# Shaping a minibinder against the FAD-binding domain of easE

The surface of the FAD-linked oxidoreductase easE from Claviceps fusiformis poses a problem of exchange: a binder must displace water from it, then repay that cost with close packing and new hydrogen bonds. Here a 65-residue minibinder faces the enzyme's PCMH-type FAD-binding domain. All structures and binding effects below are computed predictions, with no laboratory measurement behind them.

Target sequence: HQGRIPLYSAIVESTSDIQSCVKFANHHNLRLVIKNSGHDTAGRSSAPHSFQISTSSLKTISLHENFVPRGSTTGHGPAVTLGAGVMQWEVYAHGVKNAYTILGGECPTVGAVGAFLQGGGVSSIKSFTKGLAVDNVLEFQVVTSNADLVTANENENQDLFWALRGGGGGTFGFVAQATIRVFPD

Starting binder: MRIRFTSSDGKRRFILIPLESSDPNIKRYLLIDEVAGVILTIEFSDDSQLKDLLEILNAKPEIEE

Predicted complex (target, then binder):
């Protein structure tokens, strides 16, 4: 650890902050790089003209008794909305405190989904979504490469929703939030 | 407290405003991009990180302010 060059980060605390970061990167022709951890970063991004953002402050966990995806009139039961910086252990702790579980025994962080953009990482998205039953991911809030905030679910932006759930490579966007079905204990 | 930076071609203008940080090893700034019309919060642990960012942006500090 000693002797490593520390990295800078733009701190995002909201989806609006993410939109600002995308606009900034687009205006200056910078590649966005997601930093999910303050540990052991070996230096700057390998890509020229990179701009780093940190999701560590996007820590919101919101429990819904009966989640209604945008564009639906029907509730899909209990669910949690997770900010991009929420870590797996934080979801587990929240579930213990609030008496729910995530089906499948895996609880990949939304931060891992955000890191998908950083690594070009179709495999990171597939690992996240394959750890859940197909229908347990109900909705994403995504900041697109144009800095637009869009909802991706079974009703809206269905191609993006399918891609984020493991449908294909080359999908790009910043997943700011994900809502996943939970099961009361 | 403000430090203004301008790119060598004059088409990029930034203002850095120091912010309070609870960690004395972390420096926080509000970065205002006057041309793009956006405001960002940035953190770094070393002034060389800020220098690297400004070099990427081709921006140099102005003497006043």
């Amino acid at each position: 650890h000693q002797g490593r060059i520390p990295l800078y980060s733009a701190i995002v605390e909201s989806t609006s902050d993410i939109q600002s970061c995308v606009k900034f990167a687009n205006h200056h022709n910078l590649r966005l790089v997601i930093k999910n951890s303050g540990h052991d970063t070996a230096g700057r991004s390998s890509a020229p003209h990179s701009f780093q953002i940190s999701t560590s402050s996007l820590k919101t966990i919101s429990l819904h008794e009966n989640f209604v995806p945008r564009g639906s009139t029907t509730g899909h039961g209990p669910a949690v909305t997770l900010g991009a910086g929420v870590m797996q252990w934080e979801v587990y702790a929240h579930g213990v405190k609030n008496a729910y579980t995530i089906l499948g025994g895996e609880c990949p962080t939304v931060g891992a989904v955000g890191a998908f953009l950083q690594g070009g990482g179709v495999s990171s998205i597939k690992s996240f979504t394959k750890g859940l039953a197909v229908d347990n991911v109900l909705e994403f809030q995504v900041v697109t490469s144009n800095a637009d905030l869009v909802t991706a679910n079974e009703n809206e932006n269905q191609d993006l929703f399918w891609a984020l759930r493991g449908g294909g490579g080359g999908t790009f966007g910043f997943v700011a939030q994900a809502t996943i079905r939970v099961f009361p204990d | 407290m403000r430090i203004r930076f301008t790119s060598s071609d004059g088409k990029r203008r930034f203002i850095l405003i120091p912010l309070e940080s609870s960690d004395p090893n972390i420096k926080r700034y509000l970065l205002i991009d006057e041309v793009a019309g956006v405001i960002l919060t940035i953190e770094f642990s070393d002034d060389s990180q800020l220098k690297d960012l400004l070099e990427i942006l081709n921006a140099k500090p102005e003497i006043e302010e």

Each mutant carries several swaps in the binder and is compared with the template, the best design so far. The first template is the starting binder, which has no reliable placement on the target.

## Strand 4 and nearby loops

Mutant 1 combines A36L in a loop with I42F in strand 4, where the old residues have no assignable contacts. It is a poorer predicted binder and is dropped. Its placement is also uncertain, so contacts cannot explain the result.

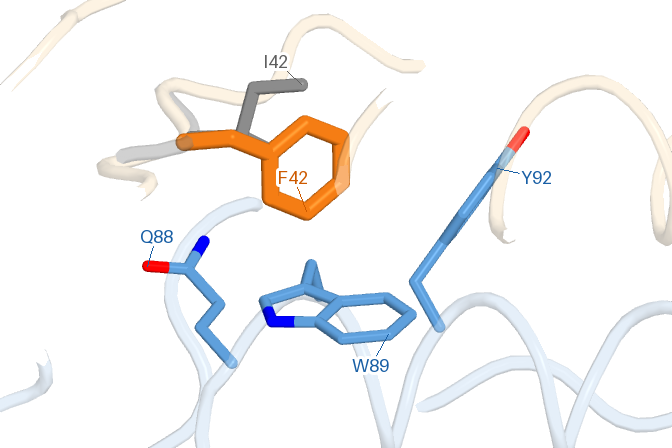
I42F near target Q88, W89 and Y92 (blue), with the old side chain gray, the new one orange and the old binder laid onto the new pose. These views use one predicted model apiece and draw its polar contacts as dashes; the text counts only contacts that most of the models share.

Mutant 2 pairs R12F in a loop with V38A in strand 4, again with no known partners. The pair is computed to be unfavorable, and the binder still finds no dependable position.

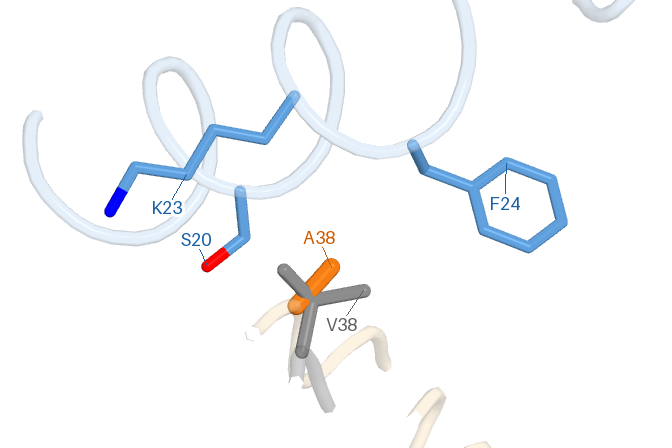
V38A beside target S20, K23 and F24.

Mutant 3 repeats A36L and I42F on the unplaced template and adds the loop swap S45D. It is a poorer predicted binder. The added charge yields no clear interface to interpret.

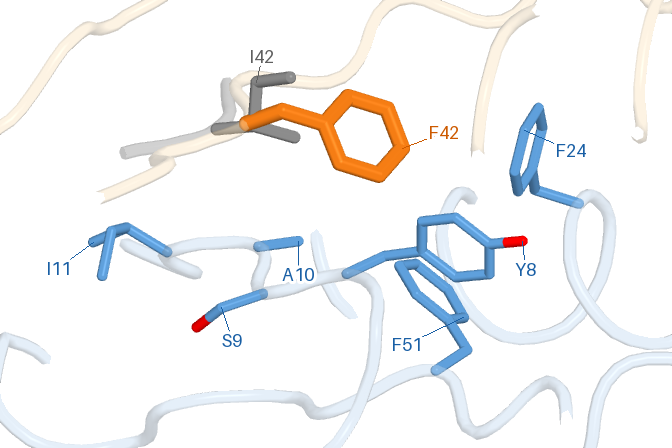
I42F among target Y8, S9, A10, I11, F24 and F51.

Mutant 4 joins I42F with I39K in strand 4 and Q49D in helix 1, all at positions without established contacts. It is a better predicted binder and becomes the template. An interface now emerges: F42 lies against target Y8, S9, A10, F24 and F51, while K39 grazes target S20. D49 meets target P6 and L7 and hydrogen-bonds to the latter's backbone. Since I42F also appears in two rejected mutants, the ring probably depends on the swaps that accompany it.

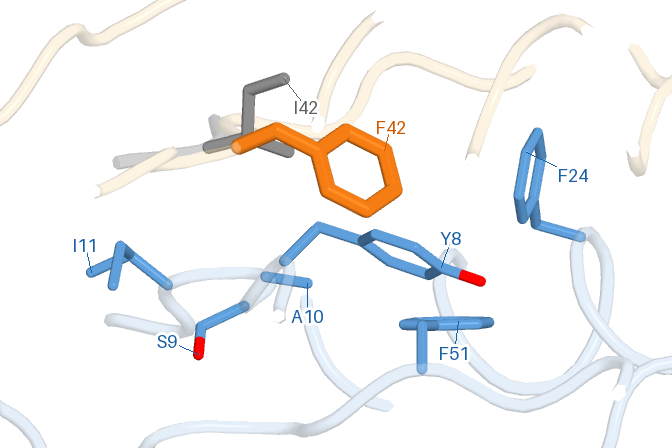
I42F with target Y8, S9, A10, I11, F24 and F51.

## Around the target's aromatic patch

Mutant 5 makes F42K and I56L. F42 occupies the patch just described, and I56, in helix 1, touches target Y8 and H49. The result is a far poorer predicted binder with no trustworthy placement. Burying a lysine charge among rings is a likely cause, though I56L may contribute.

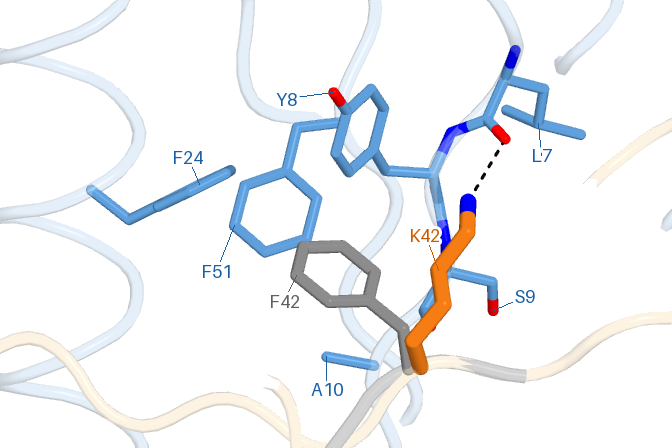
F42K near target L7, Y8, S9, A10, F24 and F51.

Mutant 6 carries D33H, F42L and L57A. Besides the ring at 42, it replaces strand 3's D33, which touches target F24 and hydrogen-bonds to target H28, and helix 1's L57, which rests on both. The set is computed to be strongly unfavorable. The docking becomes uncertain, plausibly because three supports around target F24 change together.

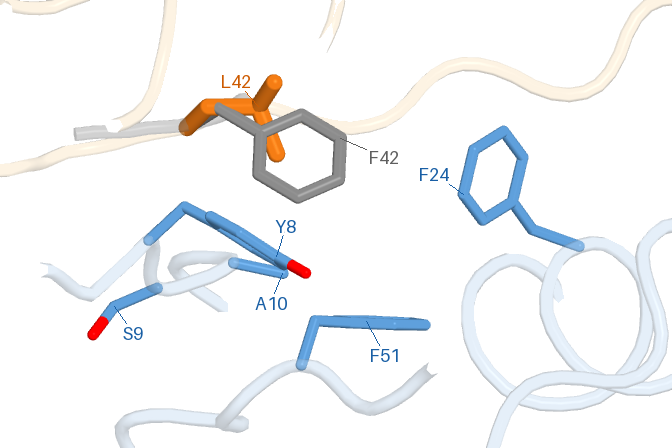
F42L, laid onto the earlier design's pose, with target Y8, S9, A10, F24 and F51.

Mutant 7 combines D23S, at a loop position with no lasting contact, and L31E, where strand 3 meets target F24. It is a much poorer predicted binder. No reliable interface remains, perhaps because a carboxylate is costly to dehydrate against a phenyl ring.

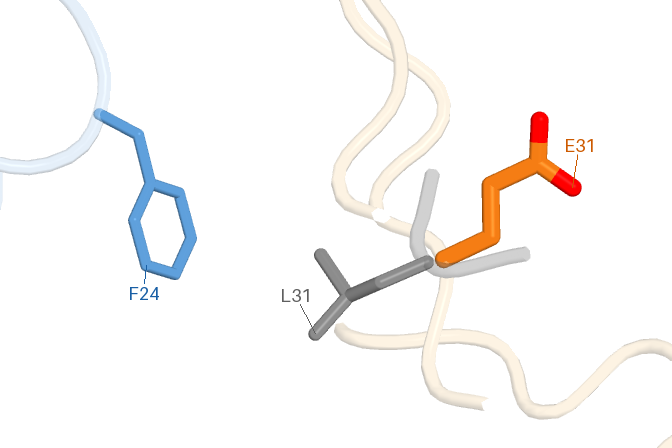
L31E, laid onto the earlier design's pose, beside target F24.

Mutant 8 makes V35A, in a loop that brushes target H27, and F42I at the aromatic patch. The pair is computed to be unfavorable, so mutant 4 remains the template. A35 still brushes target H27, but I42 only skims target S9, A10 and F51, and binder L40 now reaches target F51. Isoleucine seems to fill this space less fully than a broad ring.

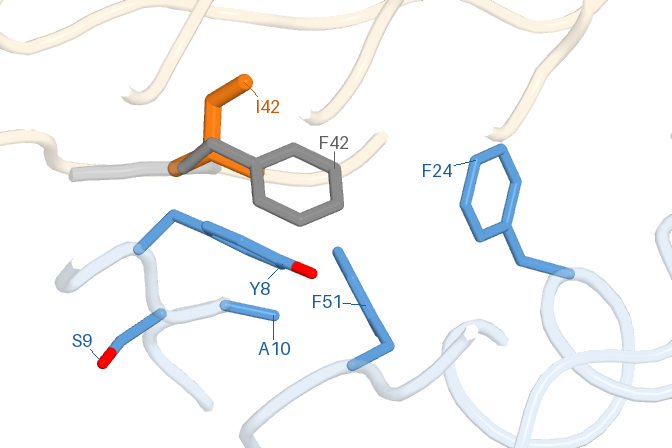
F42I among target Y8, S9, A10, F24 and F51.

## Along the target helix

Mutant 9 introduces A36L and V38L. A36 sits against target H27, and V38 against target S20, K23 and F24. The pair is computed to be favorable and is carried forward. Both leucines keep the same partners and may simply cover more of the helix. Neither earns the credit alone, and A36L also occurs in two rejected mutants that lack a defined interface.

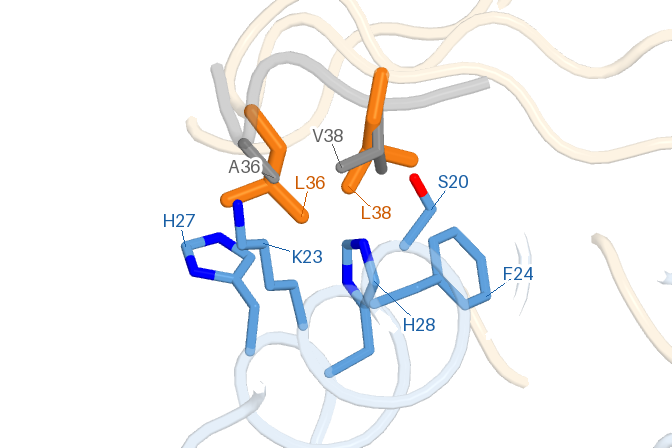
V38L and A36L along target S20, K23, F24, H27 and H28.

Mutant 10 makes L40I, E43Q and E55Q. In strand 4, L40 touches target S20, C21 and F24, while E43 pairs its backbone with target S9 and leans on target I11. E55, in helix 1, has no steady partner. The set is computed to be about neutral and is not kept. I40 trades target S20 for A10, and F42 favors target F24 at the expense of S9. Q43 preserves its contacts, as expected for a bond made by the backbone.

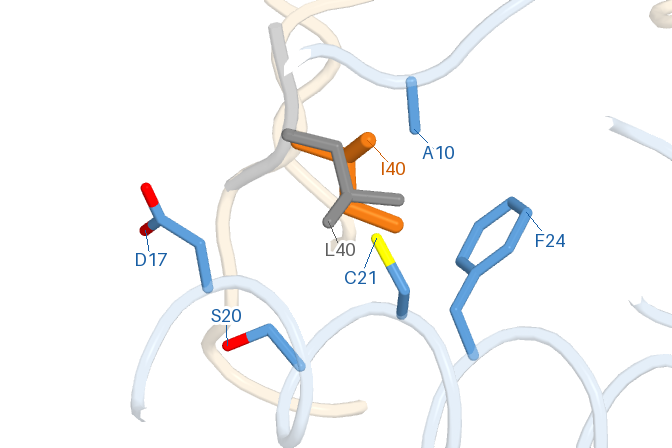
L40I near target A10, D17, S20, C21 and F24.

Mutant 11 pairs D33E, at the contact with target F24 and H28, with S45F, where serine lightly touches target L7. It is a far poorer predicted binder and loses its defined position. The longer acid may misplace the hydrogen bond to target H28, or the new ring may crowd the loop.

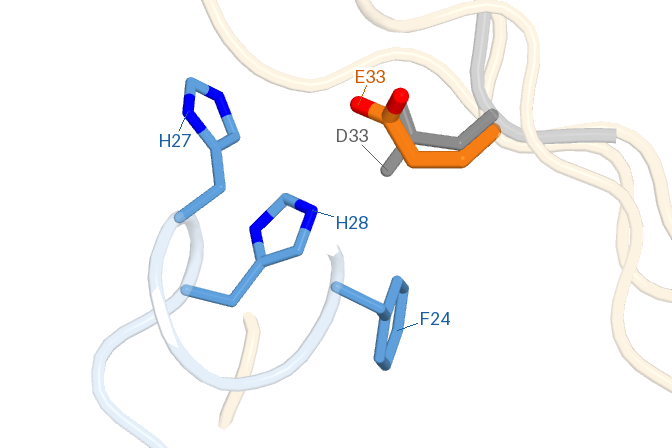
D33E beside target F24, H27 and H28.

Mutant 12 makes L31I and L40T. Both leucines contact target F24, and L40 also covers target S20 and C21. The pair is computed to be highly unfavorable, leaving the placement unresolved. Branching near the backbone at 40 is tolerated in mutant 10, so threonine's polarity and smaller size, or the new shape at 31, are likelier causes.

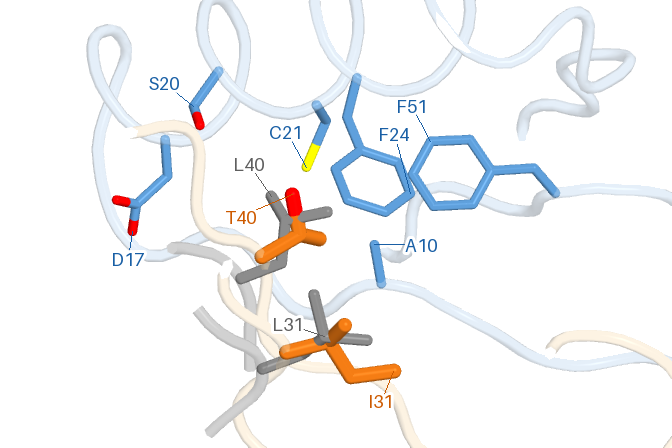
L40T and L31I with target A10, D17, S20, C21, F24 and F51.

## Helix 1 and the paired strands

Mutant 13 combines D46S, at a loop position without a steady partner, and L53F, where helix 1 touches target Y8. It is a far better predicted binder and replaces mutant 9 as the template. S46 stays unengaged, while F53 spans target Y8, F24 and L30. Target F24 gains contact with binder L36 and F42 but loses binder L38, and D49 reaches target Y8. The larger ring probably joins neighboring nonpolar surfaces, although its effect is not separated from D46S.

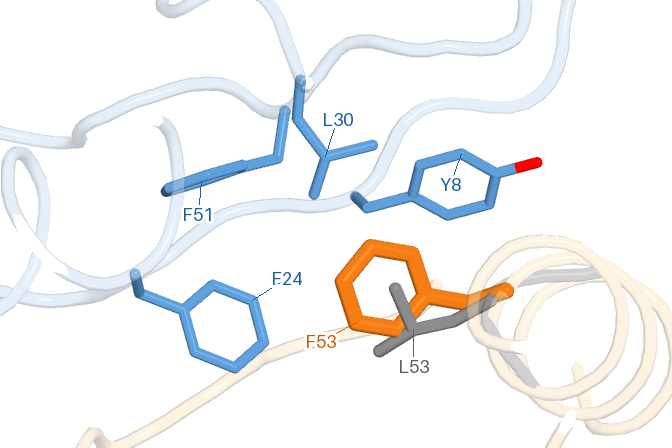
L53F among target Y8, F24, L30 and F51.

Mutant 14 carries E43D, S45D and I63S. E43 lies along target S9 and I11, S45 grazes target L7, and loop residue I63 has no persistent contact. It is a comparable predicted binder, and the template stands. D43 keeps the strand pairing, and D45 rests on target L7 and forms salt bridges with target R4 and R44. D49 exchanges target Y8 for a hydrogen bond to the target L7 backbone. The salt bridges may only just repay their dehydration cost.

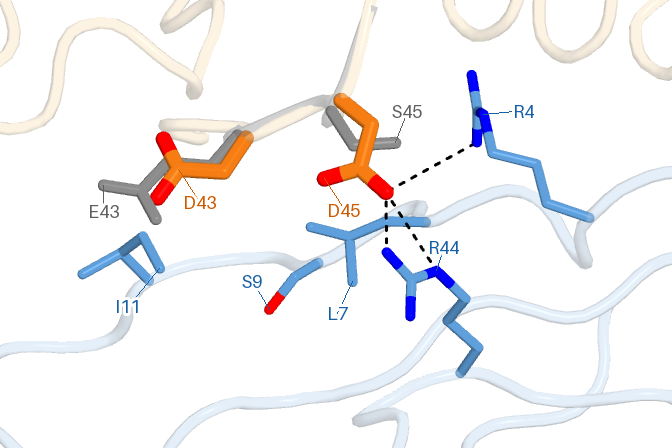
E43D and S45D with target R4, L7, S9, I11 and R44.

Mutant 15 makes T41L, F44W and F53L. In strand 4, T41 touches target I11 and pairs with its backbone, and F44 meets target Y8. F53 bridges target Y8, F24 and L30. The set is computed to be strongly unfavorable. L41 and W44 retain their partners, but L53 reaches only target Y8. Binder F42 loses target F24 as binder L38 regains it, and I56 loses target Y8. Removing the ring at 53 is the likeliest cause, mirroring mutant 13, though the other swaps may contribute.

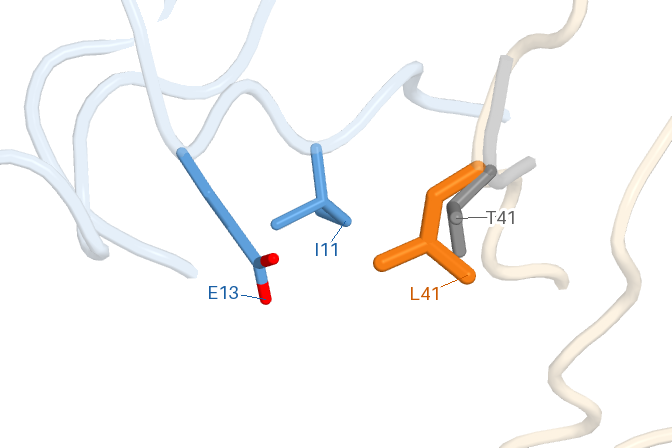
T41L beside target I11 and E13.

Mutant 16 pairs R12K, where a loop rests on target H28, with E43D, alongside target S9 and I11. The pair is computed to be roughly neutral and is not adopted. Both residues keep their contacts, and D49 hydrogen-bonds to the target L7 backbone. Exact side-chain length apparently matters little at either position.

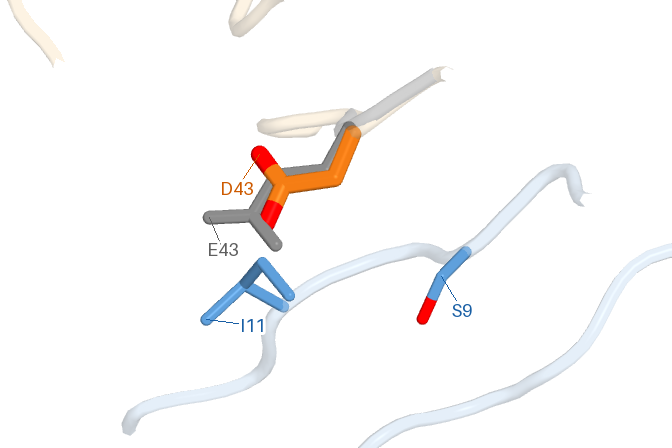
E43D beside target S9 and I11.

## The whole interface

The best design is mutant 13, a far better predicted binder than the start, with a confidently modelled interface. It carries A36L, V38L, I39K, I42F, D46S, Q49D and L53F.

Final binder: MRIRFTSSDGKRRFILIPLESSDPNIKRYLLIDEVLGLKLTFEFSSDSDLKDFLEILNAKPEIEE

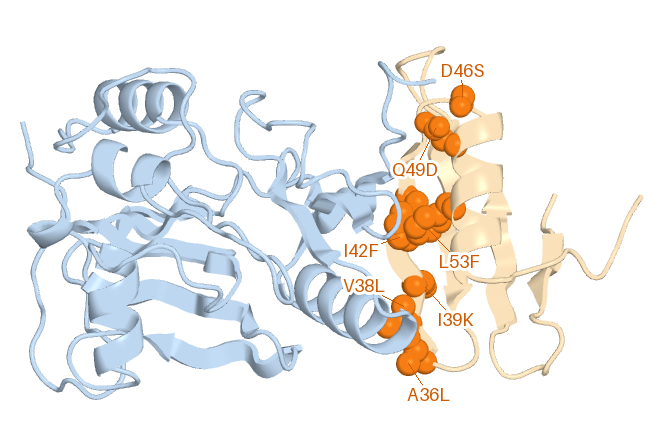
The final complex, with the target pale blue, the binder pale orange and side chains that differ from the start as orange spheres.

The predictions favor a continuous nonpolar face over target Y8, F24 and F51. Phenylalanines at binder positions 42 and 53 form its center, with F44 and I56 beside target Y8. Leucines at binder positions 31, 36, 40 and 57 surround target F24 together with binder F14, and L38 extends the cover to target S20.

At the edges, the favored design pairs the backbones of binder 41 and 43 with target I11 and S9, and position 43 accepts glutamate, glutamine or aspartate. Short acids supply polar links, D33 to target H28 and D49 to target R4, while further salt bridges from 45 bring no evident predicted gain. With the caution that every swap is tested in company, the predictions argue against removing the rings at 42 or 53, placing charged or polar groups at 31, 40 or 42, and replacing D33.